A protein surface rich in methionine and phenylalanine poses a problem of fit: its nonpolar side chains favor burial, but a partner covering them must also accommodate the charges and backbone groups around the rim. Such a site on azurin, a copper protein from Methylobacillus flagellatus, was the target for a nanobody (VHH).

Target sequence: ASNCEVNVSAGDSMAFNTRSIDIPKSCKEFTVNFAHTGTASKAGMGHNWVLARSADVNDLAKAGVEAGIDKNFIPPNDPRVLAYTPLVGGGEKTSVTFKPSILKDGESYSFYCSFAFHSFMMRGTVKLVD

Starting nanobody: EVQLVESGGGLVQPGGSLTLSCAASGFTFRPPFMAWYRQAPGKKRELVAGIETDGTIAYMDSVKGRFTISRDNAKNSVYLQMNSLRAEDTAVYYCATVEVDDPNDPYPGTFLWGQGTLVTVSS

The predicted pose of the binder on its target:
Amino acid sequence: ASNCEVNVSAGDSMAFNTRSIDIPKSCKEFTVNFAHTGTASKAGMGHNWVLARSADVNDLAKAGVEAGIDKNFIPPNDPRVLAYTPLVGGGEKTSVTFKPSILKDGESYSFYCSFAFHSFMMRGTVKLVD
Amino acid sequence: EVQLVESGGGLVQPGGSLTLSCAASGFTFRPPFMAWYRQAPGKKRELVAGIETDGTIAYMDSVKGRFTISRDNAKNSVYLQMNSLRAEDTAVYYCATVEVDDPNDPYPGTFLWGQGTLVTVSS
């Protein structure tokens, strides 16, 4: 994989395979390739990859519960959601591409899974690096 | 040792009610959420309802208005009141939670299921 993309996965144990993602500042675009490595359904153990400022994750997760599974547990049109993949179930894959220029040096960013209750277990840091 | 024990399942006619209980024991730290899942014959397990320590509740759409989740923190127990039961609610119902090592940082934790309790809705 190039320096401007990363492979992230999560399975039936409700955990991402990583706690941190470094994004080189040189990337004009950055791609997250996300795979559900389990066998459980989207309705039972759905996972996605959502990018937000770290301070916003808890409020976004709660708003996501109200939005429901048909909206990927993501509040629609919420500017705090910086990038996201749809929810996927076991054996499925998805991706999202975004411009790292949306992230600012010195600010704290996180990725998390928006499925109800998963962000307690499923979150990590995102940093711009040189 | 950590245990989740479900009870309250049984045979009920359509339109009837049941209350499911899940007792949690052996946890060092109170779990951040407790949830009910179900698995109907020939189907995969799906989330039914869940409740966080702070009282945040989620329901799947098909049970909203018919099922109510509640908890008793003193007993480390969660309950699912199921009203207006339908044949499609027939399933084994599982209690689920996470075991955490640090109440201030639950990542990583261990996701756990109970043994399940059977609910059959049939006339």

Every effect on binding described here came from a calculation on modelled structures, and neither structures nor effects were measured. Residues are numbered sequentially along each chain, not by an antibody convention.

At the start, binder P32, F33, V98 and F111 together covered azurin M14, M45, F117, F120 and M121. The binder's framework met the stretch from azurin T39 to G44, and its second binding loop, CDR2, formed salt bridges with azurin K62.

## Candidate 1: positions 58 and 98

The first candidate combined A58->V in CDR2 with V98->P in CDR3. Binder A58 had rested against azurin F117, and V98 against M121. Computed binding held level, so the starting design remained the current lead. The new valine also reached azurin V65 and A116, while the proline kept the M121 contact. Touching more residues brought no net benefit.

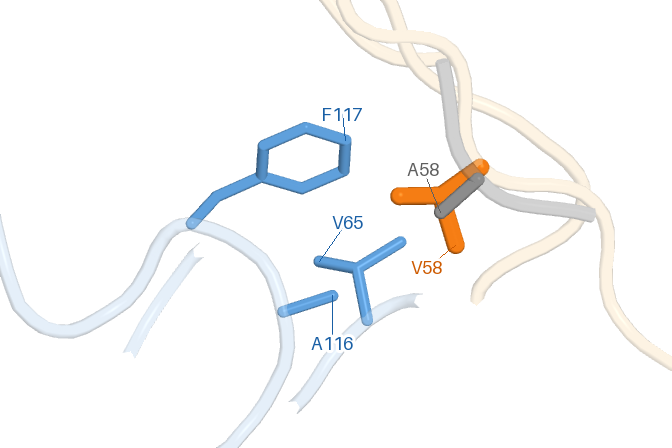
A58->V beside azurin V65, A116 and F117, with the old side chain gray, the new one orange and target residues blue. Dashes in these pictures mark polar contacts in a single prediction; only those that persist from model to model count as bonds in the text.

## Candidate 2: positions 57 and 105

I57->T changed a CDR2 residue that grazed azurin V65, and D105->Y a CDR3 residue with no lasting contact. Computed binding went down, and both were discarded. The threonine lost touch with the target, and the tyrosine only brushed azurin R19, R123, G124 and T125. A large ring left so little buried probably offered little in return for a framework hydrogen bond lost at azurin S41.

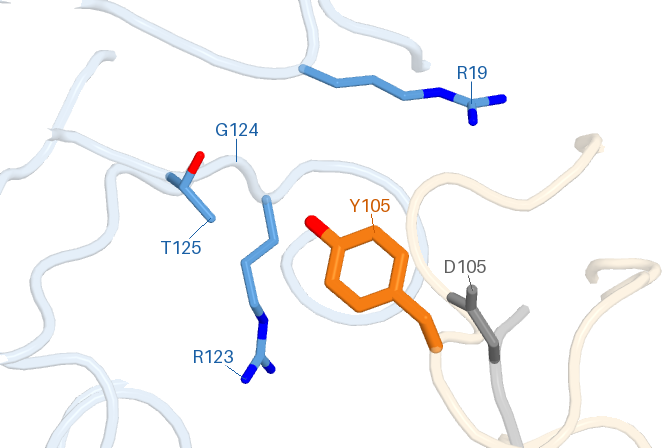
D105->Y near azurin R19, R123, G124 and T125.

## Candidate 3: positions 105 and 108

Within CDR3, D105->G replaced the unengaged aspartate, and P108->A a proline in faint contact with azurin M121. Computed binding went up, making this the current lead. The glycine made no stable contact, and the alanine only skimmed azurin R19 and M121. However, binder P106 settled against azurin R123 as binder Y107 loosened its hold on F16 and R19. The pair may have freed the loop to rearrange.

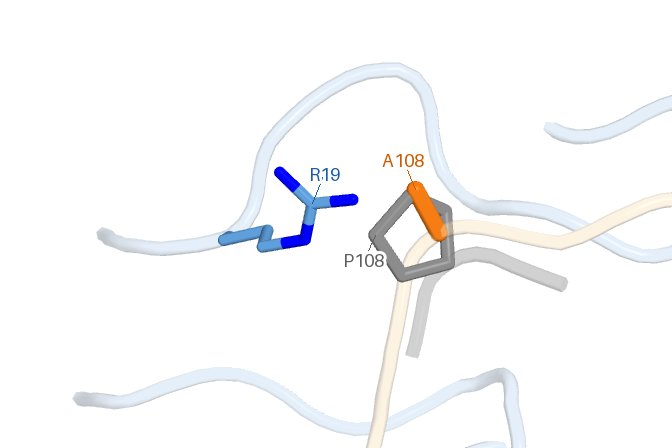
P108->A near azurin R19.

## Candidate 4: position 106

P106->G removed the CDR3 ring that now lay against azurin R123. This single mutation sent computed binding down and was not kept. The glycine backbone hydrogen-bonded to azurin R19, F120 and M121, but binder L47 left azurin F117 and binder E52 lost its salt bridge to K62. Those losses, and the cost of ordering a more flexible loop, may have outweighed the new bonds.

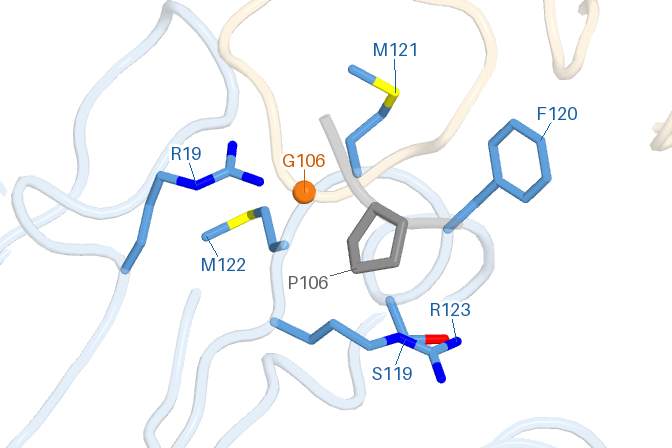
P106->G with azurin R19 and S119 through R123.

## Candidate 5: positions 58 and 107

A58->V, beside azurin F117, was next paired with Y107->D, at a CDR3 tyrosine lightly touching azurin R19, F120 and M121. Computed binding scarcely moved, and the current lead stood. The valine again added V65 and A116, and the aspartate formed a salt bridge with R19. Binder E52 and T56 lost their bonds to azurin K62, so gains and losses may have cancelled.

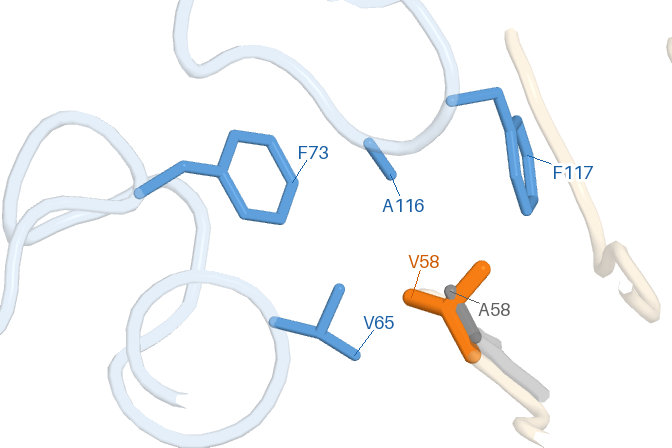
A58->V among azurin V65, F73, A116 and F117.

## Candidate 6: positions 52 and 111

E52->F replaced a CDR2 glutamate that paired with azurin K62 and lay against F117 and F120. F111->L replaced a CDR3 ring contacting azurin M14 and M45. Computed binding rose, and both mutations entered the current lead.

The nanobody repositioned, with its F52 against azurin K62, V65, F117 and F120, and its L111 against M14 and M121. Framework Y37 moved from azurin G44 onto M14 and M45. The smaller leucine plausibly made room for it, although this candidate alone could not separate the two mutations.

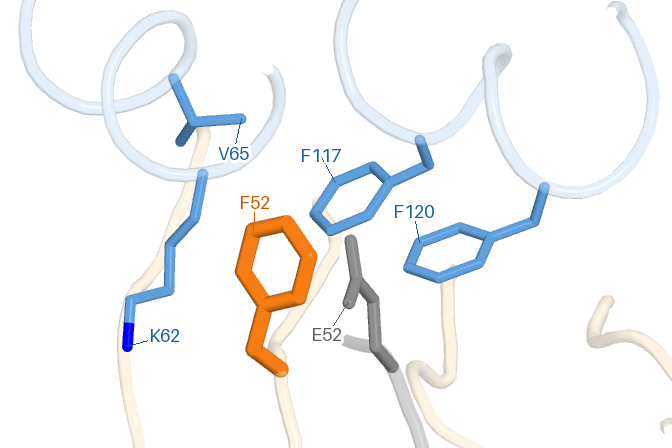
E52->F among azurin K62, V65, F117 and F120.

## Candidate 7: positions 107, 108 and 111

CDR3 received Y107->G, A108->P and L111->F. The tyrosine had grazed azurin F120 and R123, the alanine had grazed F120, and the leucine had covered M14 and M121. Computed binding fell sharply, and the candidate was dropped. The glycine made only faint contacts, the proline met azurin R19, and the phenylalanine retained the leucine's partners. Binder Y37, however, left azurin M14 and M45, suggesting a poorer fit beyond the loop.

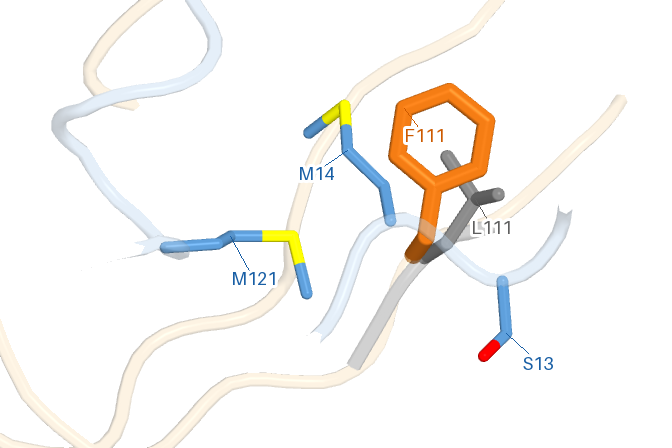
L111->F near azurin S13, M14 and M121, with the old binder overlaid on the new pose.

## Candidate 8: positions 33, 58 and 109

F33->Y, A58->L and G109->Y altered all three loops. Binder F33 had contacted azurin F117, F120 and M121, A58 had contacted F117, and G109 had shared a backbone hydrogen bond with F120. A large drop in computed binding ruled the set out.

In the altered pose, binder L58 reached azurin V65 and F73, but Y33 lost M121 and Y109 exchanged the backbone bond for packing against F120 and M121. The combined bulk may have prevented a close approach.

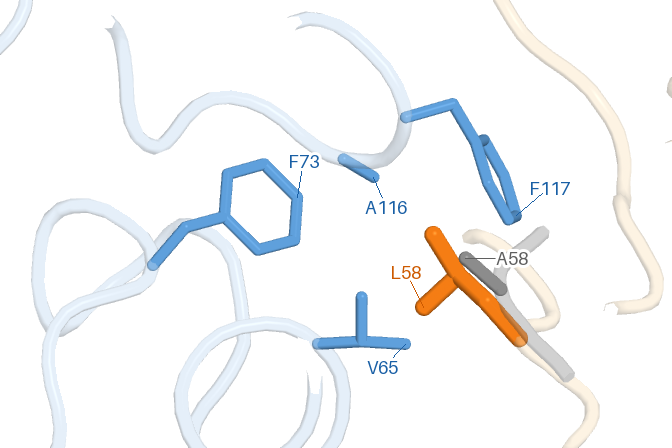
A58->L among azurin V65, F73, A116 and F117.

## Candidate 9: positions 57 and 104

I57->T in CDR2 and N104->S in CDR3 changed residues that just reached azurin V65 and N58, respectively. Computed binding went down steeply, leaving the current lead in place. The threonine skimmed azurin V65 and E66, and the serine had no regular partner. The nanobody moved and its Y37 left both methionines, but the small local changes did not explain so large an effect.

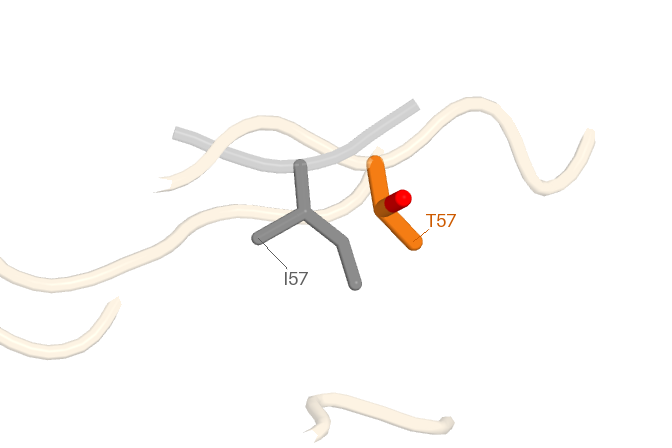
I57->T, with no azurin residue close enough to be drawn.

## Candidate 10: positions 32 and 57

P32->F changed a CDR1 proline resting on azurin F120, while I57->V shortened the side chain near azurin V65. The result was lower computed binding, and neither was retained. Both new residues kept the same partners, but binder Y37, T56 and V98 lost contact with azurin M45, K62 and M121, respectively. The pair apparently disturbed the surrounding fit.

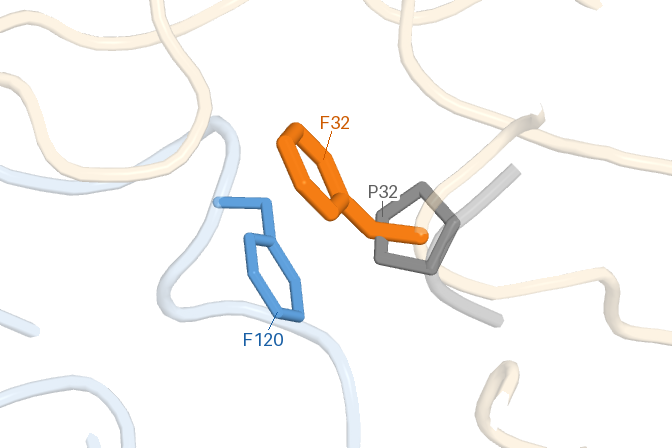
P32->F beside azurin F120.

## Candidate 11: position 52

F52->E restored glutamate where the ring had touched azurin K62, V65, F117 and F120. Computed binding edged up, and this became the current lead. The glutamate kept F117 and F120 without recovering its salt bridge, and binder Y37 returned to azurin G44 as the nanobody moved. These contacts did not explain the slight gain.

This design differed from candidate 3 only by F111->L, which identified the leucine as sufficient for the earlier improvement.

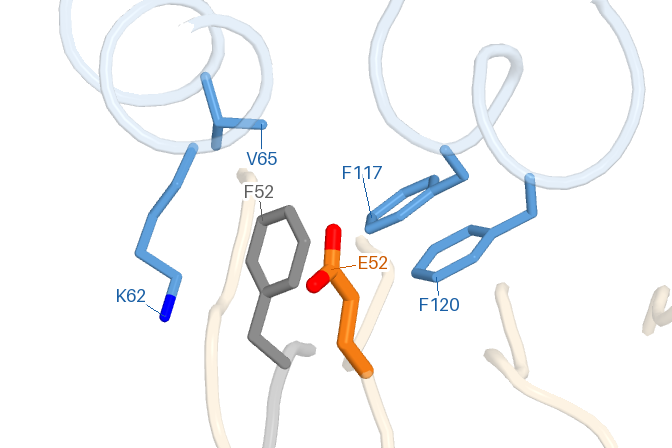
F52->E among azurin K62, V65, F117 and F120.

## Candidate 12: positions 52, 104 and 107

E52->F was combined with N104->S and Y107->D. The glutamate had lain against azurin F117 and F120, and the asparagine had no lasting contact. The tyrosine had contacted azurin F120 and M121, with a backbone hydrogen bond to F120. Computed binding went up, and all three passed into the current lead.

Binder F52 regained azurin K62 and V65, and Y37 moved back onto M14 and M45. Binder S104 stayed free, while D107 only brushed azurin R123. Those two mutations alone distinguished this design from candidate 6, so together they helped, perhaps by letting CDR3 suit this pose.

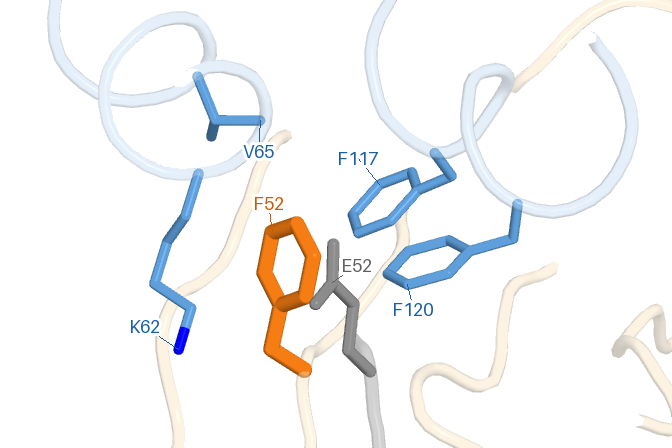
E52->F with azurin K62, V65, F117 and F120.

## Candidate 13: positions 58 and 109

A58->Y enlarged the residue against azurin F117, and G109->V replaced the glycine bonded to the azurin F120 backbone. Computed binding dropped far below that of the current lead, which was kept. The tyrosine traded F117 for azurin V65 and F73, and the valine lost the hydrogen bond, merely grazing M121. As in candidate 8, one or both positions seemed short of room.

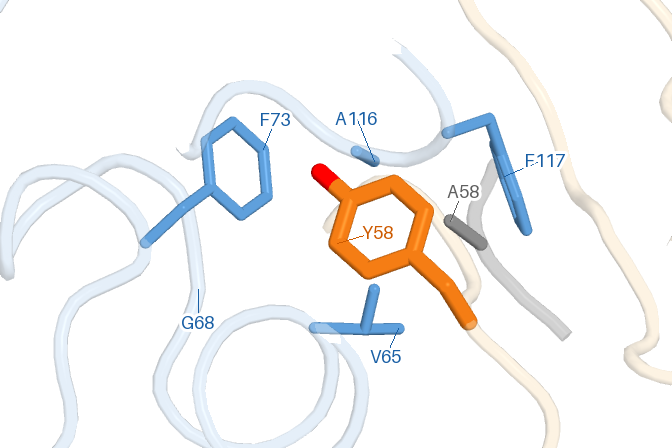
A58->Y among azurin V65, G68, F73, A116 and F117.

## Candidate 14: positions 52, 108 and 111

This candidate carried F52->E, A108->G and L111->F. The ring had contacted azurin K62, V65, F117 and F120, the alanine M121, and the leucine M14 and M121. Computed binding fell heavily, and none was adopted. The glutamate paired with K62, but the glycine barely reached M121. Binder F111 took over azurin M14 and M45 as Y37 left them, suggesting that the two rings competed for this surface.

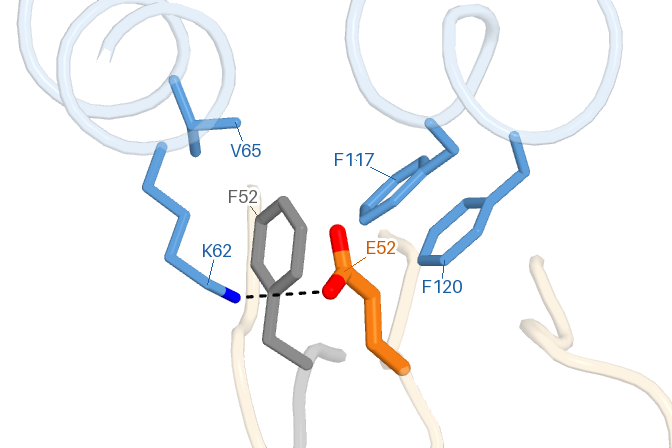
F52->E beside azurin K62, V65, F117 and F120.

## Candidate 15: positions 57 and 98

I57->K put a charge where isoleucine had skimmed azurin V65, and V98->P replaced a valine now against azurin F120. Computed binding went down by a wide margin, so both were set aside. The lysine still grazed V65, the proline met azurin M121, and the nanobody moved, taking its F33 off F120. Since V98->P had been tolerated in candidate 1, the lysine or the changed background may have been responsible.

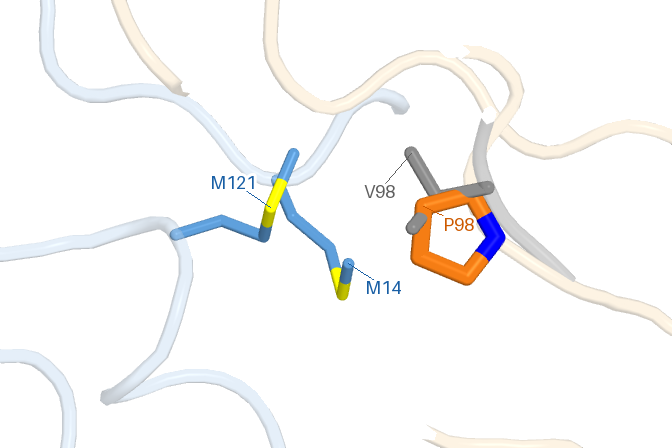
V98->P near azurin M14 and M121, with the old binder overlaid on the new pose.

## Candidate 16: position 106

P106->D replaced a CDR3 proline that by now only brushed azurin R123. Computed binding was essentially unchanged, and the proline stayed. The aspartate lightly touched azurin S54, S108 and R123 without forming a salt bridge, probably remaining too exposed to matter.

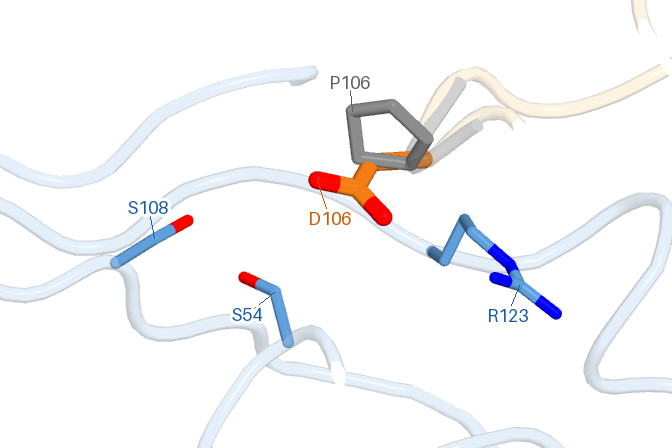
P106->D near azurin S54, S108 and R123.

## What the predictions favored

Candidate 12 was the best design, with computed binding far above the start. It carried E52->F, N104->S, D105->G, Y107->D, P108->A and F111->L.

Final nanobody: EVQLVESGGGLVQPGGSLTLSCAASGFTFRPPFMAWYRQAPGKKRELVAGIFTDGTIAYMDSVKGRFTISRDNAKNSVYLQMNSLRAEDTAVYYCATVEVDDPSGPDAGTLLWGQGTLVTVSS

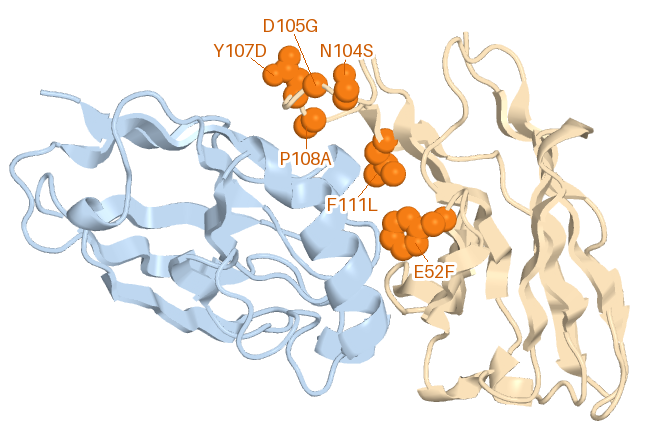
The final complex, with azurin pale blue, the nanobody pale orange and side chains that differ from the start as orange spheres.

The predictions favored a closely fitted nonpolar center. In the confidently modelled final interface, binder P32, F33, L47, F52, A58 and V98 surrounded azurin F117 and F120, while binder Y37, A108, L111 and W113 covered the methionines. At the rim, binder E46 and L47 hydrogen-bonded to azurin S41 and G44, and binder D54 paired with K62.

Among binder positions, the clearest preference was for leucine over phenylalanine at 111. Position 52 accepted glutamate or phenylalanine, depending on context. The predictions also favored a small residue at 58 and glycine at 109, whose backbone bonded to azurin F120, although these two were only made bulky together. Every candidate replacing I57 lost computed binding, always alongside another mutation.

The main thing to avoid was a change that pulled binder Y37 off azurin M14 and M45. That movement accompanied every large drop in computed binding, but also one slight rise, so it was a warning sign and not a strict rule.